User: One glutamate on my target is cradled by lysine and tyrosine side chains from a nanobody. The target is a MerR family DNA-binding transcriptional regulator from an unclassified Paenibacillus, possibly just one domain.

Target sequence: MDYRPKNLGEKYGLSASTLRNYEAKGLMPPADRSSNGYRMFTERHEAYLACIQAMAPAFGMDVTSEVMHCLGRNELDDAMWIVRD

Starting nanobody: QVQLQESGGGLVQSGGSLRLSCAASRNISSFLHVGWYRQAPGNQRELVASINIGGITNYVDSVKGRFTISRDIAENTVYLQMNSLNPEDTAVYYCKGYILVRGRLVDYWGKGTQVTVSS

Co-folded model of the target and the binder:
Amino acid sequence: MDYRPKNLGEKYGLSASTLRNYEAKGLMPPADRSSNGYRMFTERHEAYLACIQAMAPAFGMDVTSEVMHCLGRNELDDAMWIVRD
Amino acid sequence: QVQLQESGGGLVQSGGSLRLSCAASRNISSFLHVGWYRQAPGNQRELVASINIGGITNYVDSVKGRFTISRDIAENTVYLQMNSLNPEDTAVYYCKGYILVRGRLVDYWGKGTQVTVSS
């Protein structure tokens, strides 16, 4: 699958700038970088987008943003905690 | 402990069809995203198809038009219908699903199911 921002955005009906805005606002992790330095998303980024799209119509973006920030904080905590245990 | 379980694999002749299923071992929240992956001997595991909770699907070029991913929301089960199979489709097929668990985005792998396509 082609996880470049343009291709992922097209699949989800979002512009590349909307995806960058989501990254900047902390609603999803930053894109990875390819060996050539291009921004590349992953299946995990796609799961974050799916979460946003499932929640926003029902709860609005304010609540959705709060949940997504919680997910981001928990991932950082998990990475720092589990190093070996 | 949640485990994903694949079923529906087996031996089929070239041109045949199989339908794979992926379900959780117990009731869980709906999958946000599920992917089917395959791994042939000597190769890396590769994504084949995926579907998200909103119904958005993706396919690799080699399976477009032959494979269809779908989901049953009520059963929280994801299917991969594989038509027009050829020997290059021979692999172990795995599902991988993402769900929210207590404010965390958690992924689970299945154990895999063998698909063998004879000429």
């Amino acid at each position: 699958m082609d996880y470049r921002p343009k291709n992922l955005g097209e699949k989800y009906g979002l512009s590349a700038s909307t995806l960058r805005n989501y990254e900047a606002k902390g609603l999803m992790p930053p894109a990875d970088r390819s060996s050539n330095g291009y921004r590349m998303f992953t299946e995990r980024h796609e799961a974050y987008l799916a979460c946003i799209q499932a929640m926003a119509p029902a709860f609005g973006m304010d609540v959705t943003s709060e949940v997504m920030h919680c997910l981001g904080r928990n991932e950082l905590d998990d990475a720092m905690w589990i190093v070996r245990d | 402990q949640v485990q994903l379980q694949e079923s529906g694999g087996g031996l089929v002749q070239s041109g045949g069809s199989l339908r794979l299923s992926c379900a959780a071992s117990r009731n869980i929240s709906s999958f946000l995203h599920v992917g089917w992956y395959r791994q042939a001997p000597g190769n890396q595991r590769e994504l084949v198809a995926s579907i998200n909770i909103g119904g958005i699907t993706n396919y690799v070029d080699s399976v477009k038009g032959r494979f269809t991913i779908s989901r049953d929301i009520a059963e929280n089960t994801v299917y991969l219908q594989m038509n027009s199979l050829n020997p290059e489709d021979t692999a172990v097929y795995y599902c991988k699903g993402y769900i929210l668990v207590r404010g965390r985005l958690v992924d689970y792998w299945g154990k895999g199911t063998q698909v063998t396509v004879s000429s």

What surrounds that glutamate?

Model: That is E43, on a mostly helical surface. Nearby, the target's R44, A47, Y48, L71, N74 and D78 meet CDR3, its E46 and C51 meet CDR1, and its M1, K11 and Y12 meet CDR2. Numbering is sequential along each chain, without an antibody scheme. All structures and outcomes here come from computation rather than measurement.

User: The first trial swaps S50L and I56G in CDR2. S50 grazes the target's M1 and E46, while I56 rests against its K11 and Y12. What happens?

Model: The pair is predicted to bind far worse, with no reliable pose. Glycine removes a packing surface and leucine may crowd its neighbours, but their effects cannot be separated. The starting design remains the incumbent, the best so far.

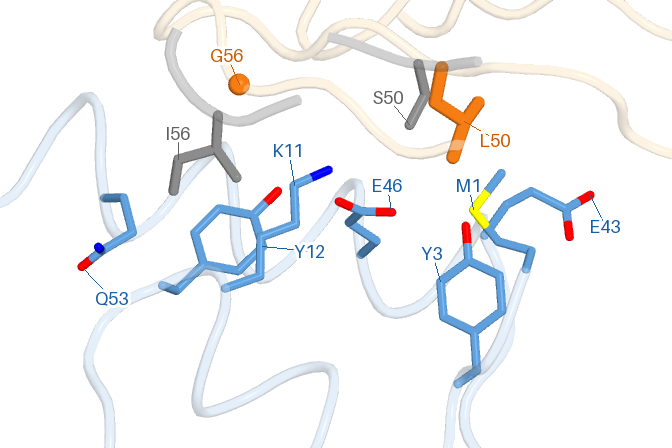
I56G and S50L near target M1, K11, Y12 and E46, with old side chains gray, new ones orange and target residues blue. The close-ups each come from a single predicted structure, whose polar contacts are dashed; a bond that most other predictions lack is treated as absent in the text.

User: What about K96H in CDR3? The lysine forms a salt bridge with the target's E43.

Model: It comes out behind in the prediction, and its placement is uncertain. Histidine is shorter and usually uncharged, so it probably serves the glutamate less well.

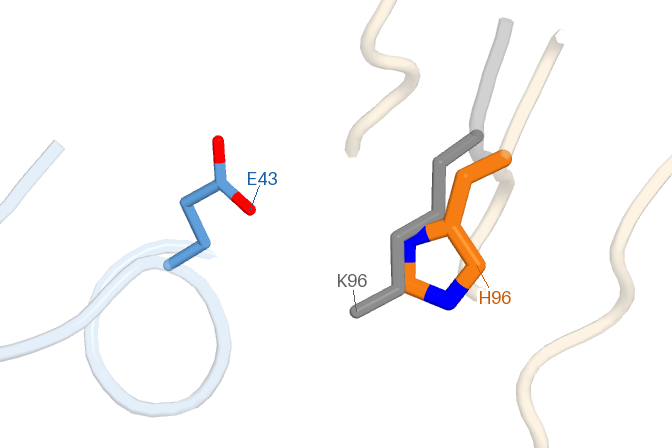
K96H beside target E43.

User: And S50E with L105Y? S50 is marginal, while CDR3's L105 lies against the target's R44, A47 and Y48, hydrogen-bonding to R44 through its backbone.

Model: Together they are predicted to diminish binding, and no clear pose emerges. Glutamate might repel the target's E46, or tyrosine might overfill the leucine's space.

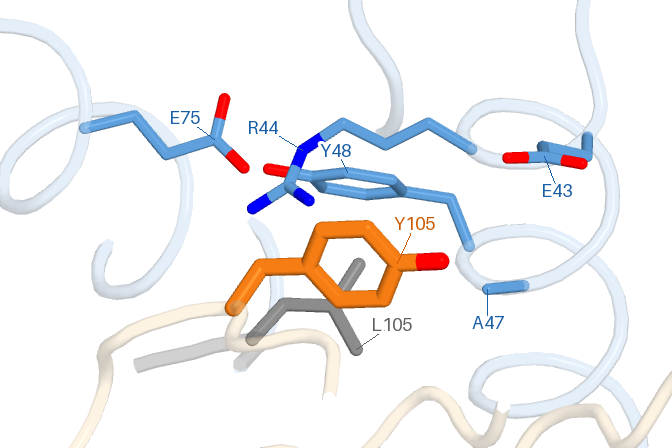
L105Y laid onto the earlier pose, near target R44, A47 and Y48.

User: Take N52A with L105F, at that same leucine. CDR2's N52 hydrogen-bonds to the target's Y12 and touches A50.

Model: This variant falls far behind in the prediction and has no dependable pose. Alanine cannot make that side-chain bond, and a ring at 105 may again be too bulky. Either could be responsible.

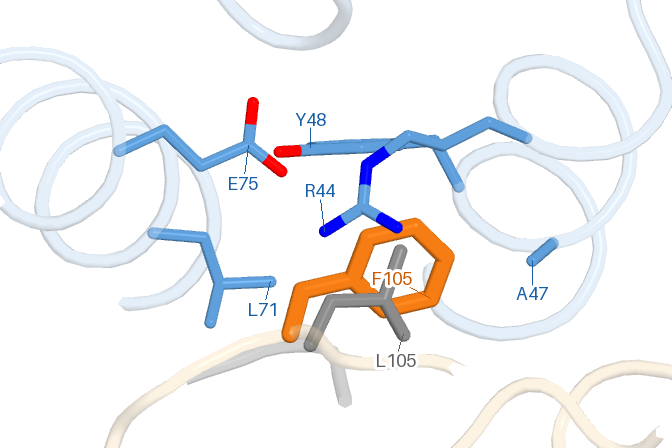
L105F laid onto the earlier pose, near target R44, A47 and Y48.

User: CDR2's N58 touches the target's M1 and K11 and hydrogen-bonds to E46. How does N58A fare?

Model: It is predicted to bind worse. The pose is unresolved, but a methyl group plausibly offers too little between charged neighbours.

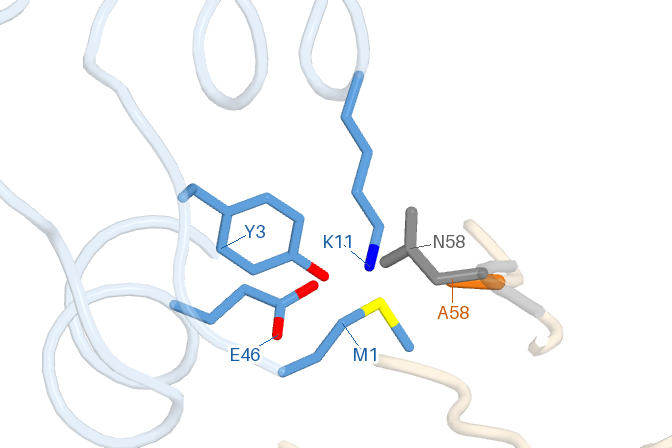
N58A near target M1, K11 and E46.

User: And N58S, replacing the same asparagine?

Model: Serine comes out ahead in the prediction and gives a new incumbent. It keeps the M1 contact and hydrogen-bonds to K11 instead of E46. Given the alanine result, a small polar group seems useful here.

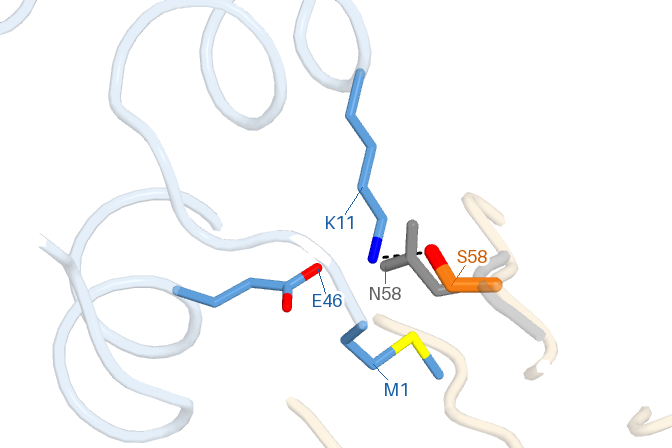
N58S near target M1, K11 and E46.

User: What of Y59E with G103V? CDR2's Y59 brushes the target's M1, and the backbone of CDR3's G103 bonds to N74.

Model: Predicted binding is about unchanged, so the incumbent stays. E59 makes no lasting contact, while V103 keeps the backbone bond and reaches the target's C70 and L71. Elsewhere, binder N52 leaves A50 and binder D107 loses its salt bridge to R44, perhaps offsetting the added packing.

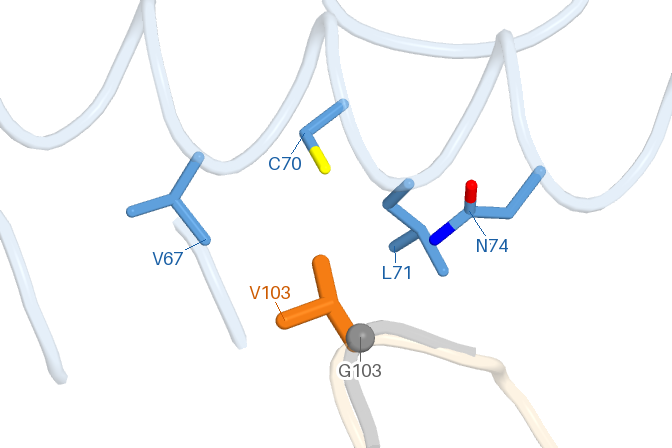
G103V near target C70, L71 and N74.

User: In CDR1, L32 sits against the target's C51. What does L32N do?

Model: The swap is predicted to diminish binding sharply, leaving no trustworthy pose. Asparagine is similar in size but polar, which suggests this spot needs a nonpolar partner.

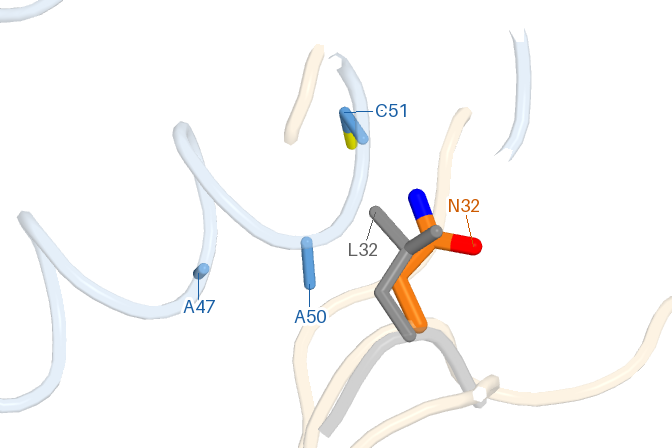
L32N near target A47, A50 and C51.

User: How about I56F, at the isoleucine contacting the target's K11 and Y12?

Model: It is predicted to bind far worse, and cannot be placed with confidence. Phenylalanine is also hydrophobic, so shape is the likely problem: a flat ring may not fit where a compact branch does.

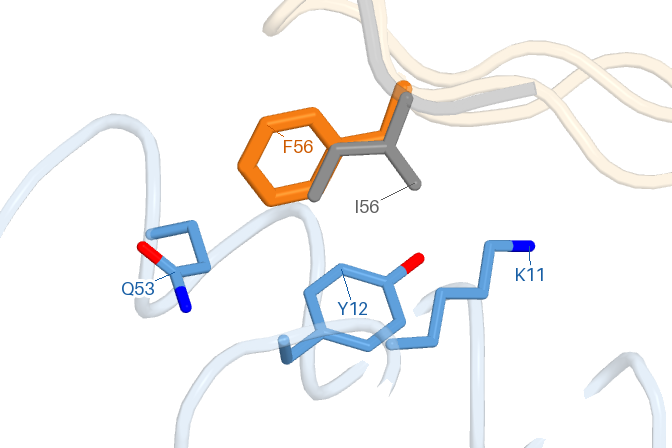
I56F near target K11 and Y12.

User: Consider Y98M with R104V in CDR3. Y98 lies across the target's E43, R44 and A47, while R104 touches N74 and pairs with D78.

Model: The prediction puts this far behind, without a settled pose. A broad ring and a positive charge disappear together, and either loss could matter.

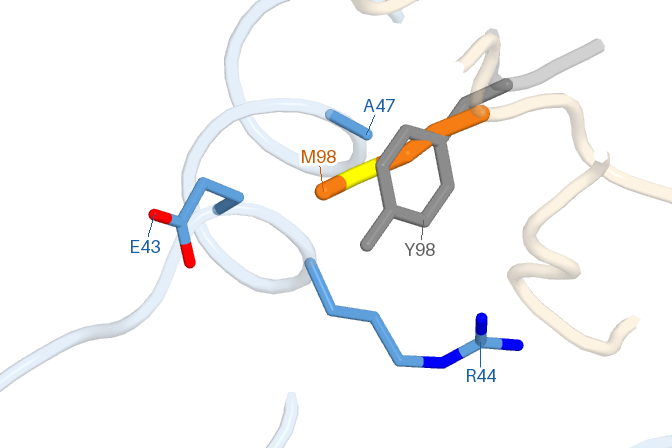
Y98M laid onto the earlier pose, near target E43, R44 and A47.

User: What about N52S with L100I? N52 bonds to the target's Y12 and touches A50, and CDR3's L100 contacts L71.

Model: The pair is predicted to boost binding greatly and becomes the incumbent. S52 keeps the Y12 bond but no longer touches A50, and I100 still meets L71. Serine may make the bond with less crowding, but the contacts do not explain so large a gain, and neither swap is isolated.

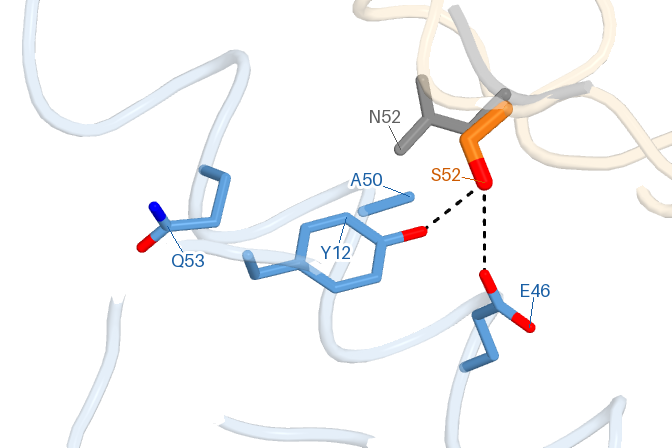
N52S near target Y12 and A50.

User: Take S58T with R104F. S58 touches the target's M1 and bonds to K11, while R104 contacts N74 and forms a salt bridge with D78.

Model: This comes out behind in the prediction. T58 keeps serine's contacts, but F104 retains only N74. Elsewhere, binder H33 loses a bond to E46 and binder L47 leaves E43, while binder K96 gains a salt bridge to E43. Losing the D78 pairing is a plausible cause, though threonine may contribute.

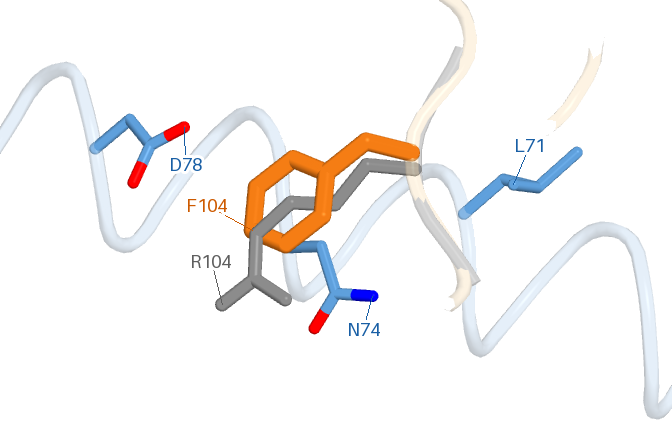
R104F near target N74 and D78.

User: And S58D with V106L? That is the same serine, plus a CDR3 valine with no lasting target contact.

Model: The variant is predicted to bind better and takes over as incumbent. D58 rests against the target's M1 and K11 and forms a salt bridge with the lysine, while L106 stays out of contact. Charge pairing is the likelier explanation, although an indirect effect of leucine remains possible.

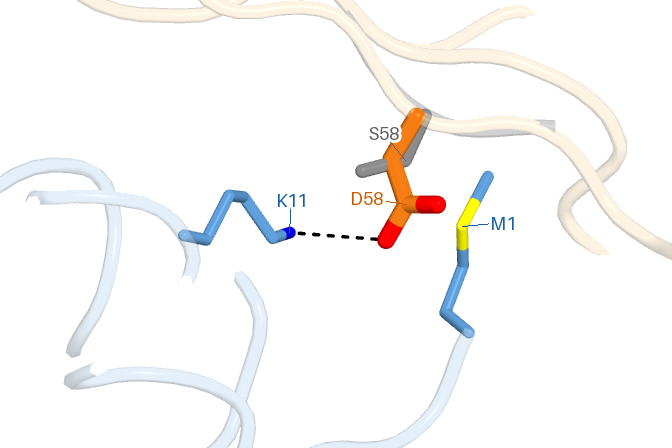
S58D near target M1 and K11.

User: What happens with I56F plus G103K? I56 meets the target's K11 and Y12, and G103's backbone bonds to N74.

Model: Predicted binding is far worse, with no credible pose. I56F did similarly alone, so this says little about lysine at 103.

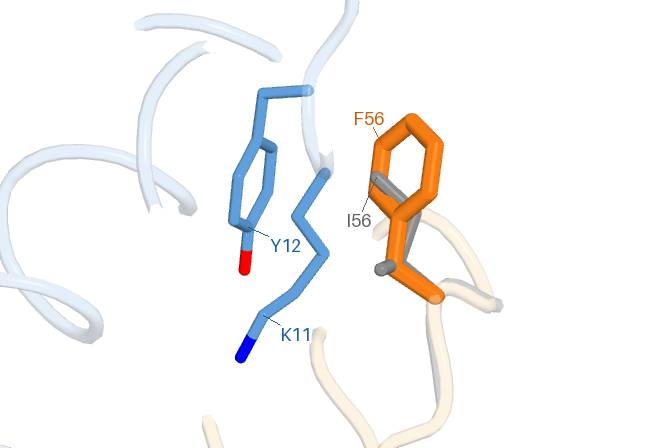
I56F laid onto the earlier pose, near target K11 and Y12.

User: How about H33Q with D58Y? CDR1's H33 bonds to the target's E43 and touches E46 and A47, while D58 touches M1 and pairs with K11.

Model: They come out far behind in the prediction. Q33 keeps E46 and A47 but loses E43, and Y58 keeps only M1. Binder K96 gains contact with E43, but binder L47 leaves M1 and S52 loses its Y12 bond. The loss of several polar links probably hurts, though the blame cannot be divided.

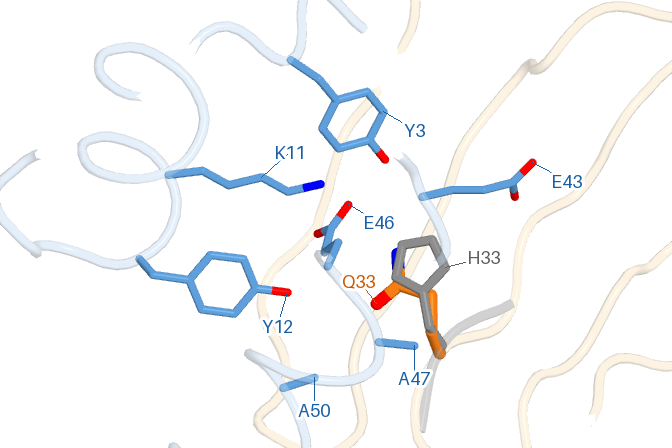
H33Q near target E43, E46 and A47.

User: I100 contacts the target's L71. What does I100V do?

Model: It comes out about level in the prediction, so isoleucine stays. Valine still reaches L71, suggesting that the extra carbon matters little.

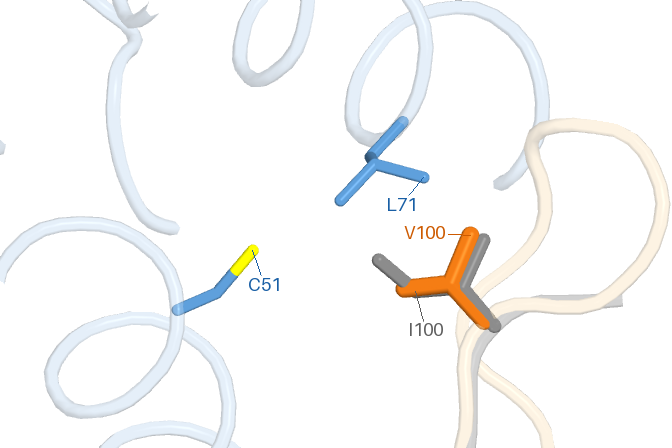
I100V near target C51 and L71.

User: And G103Y, at the glycine whose backbone bonds to the target's N74?

Model: It is predicted to bind about as well, and the incumbent stands. Y103 keeps the bond and touches the target's C70. As with valine, the backbone link seems to tolerate a side chain that brings no evident benefit.

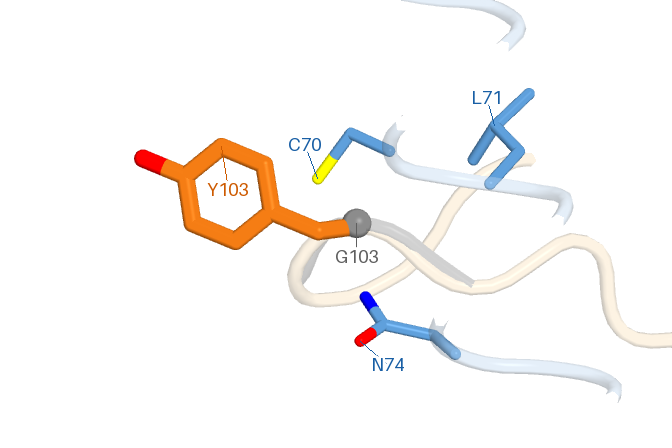
G103Y near target C70, L71 and N74.

User: Which design is best overall?

Model: The one carrying N52S, N58D, L100I and V106L. It is predicted to bind far better than the start, with a confidently modelled interface.

Final sequence: QVQLQESGGGLVQSGGSLRLSCAASRNISSFLHVGWYRQAPGNQRELVASISIGGITDYVDSVKGRFTISRDIAENTVYLQMNSLNPEDTAVYYCKGYIIVRGRLLDYWGKGTQVTVSS

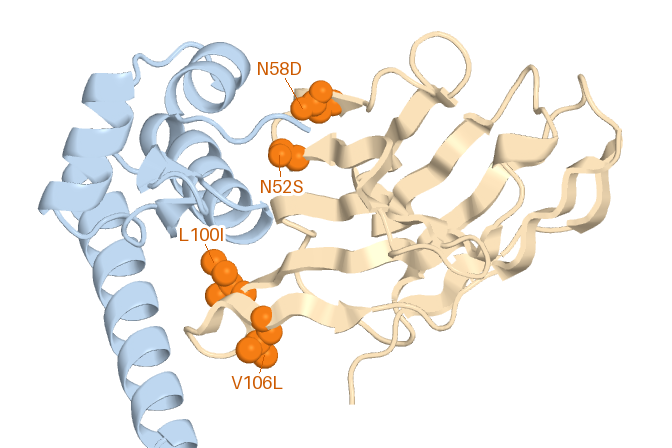
The final complex, with the target pale blue, the binder pale orange and side chains that differ from the start as orange spheres.

User: What does this target want from a binder?

Model: The predictions favor small polar side chains in CDR2: serine at 52 bonding to the target's Y12, and aspartate at 58 pairing with K11, though both arrived alongside other swaps. They favor aliphatic side chains at binder positions 32, 56 and 100, against the target's C51, K11 and Y12, and L71 respectively. Leucine at 105 seems worth keeping against A47 and Y48.

Binder H33, Y37 and Y98 surround the target's E43, and lysine is preferred to histidine at 96. Binder R104 and D107 complement the target's D78 and R44. Position 103 supplies a backbone bond and appears tolerant.

The clearest things to avoid are asparagine at 32, phenylalanine at 56 and alanine at 58. Rings at 105 and removal of the charge at 104 also look unfavorable, but that evidence comes only from paired swaps.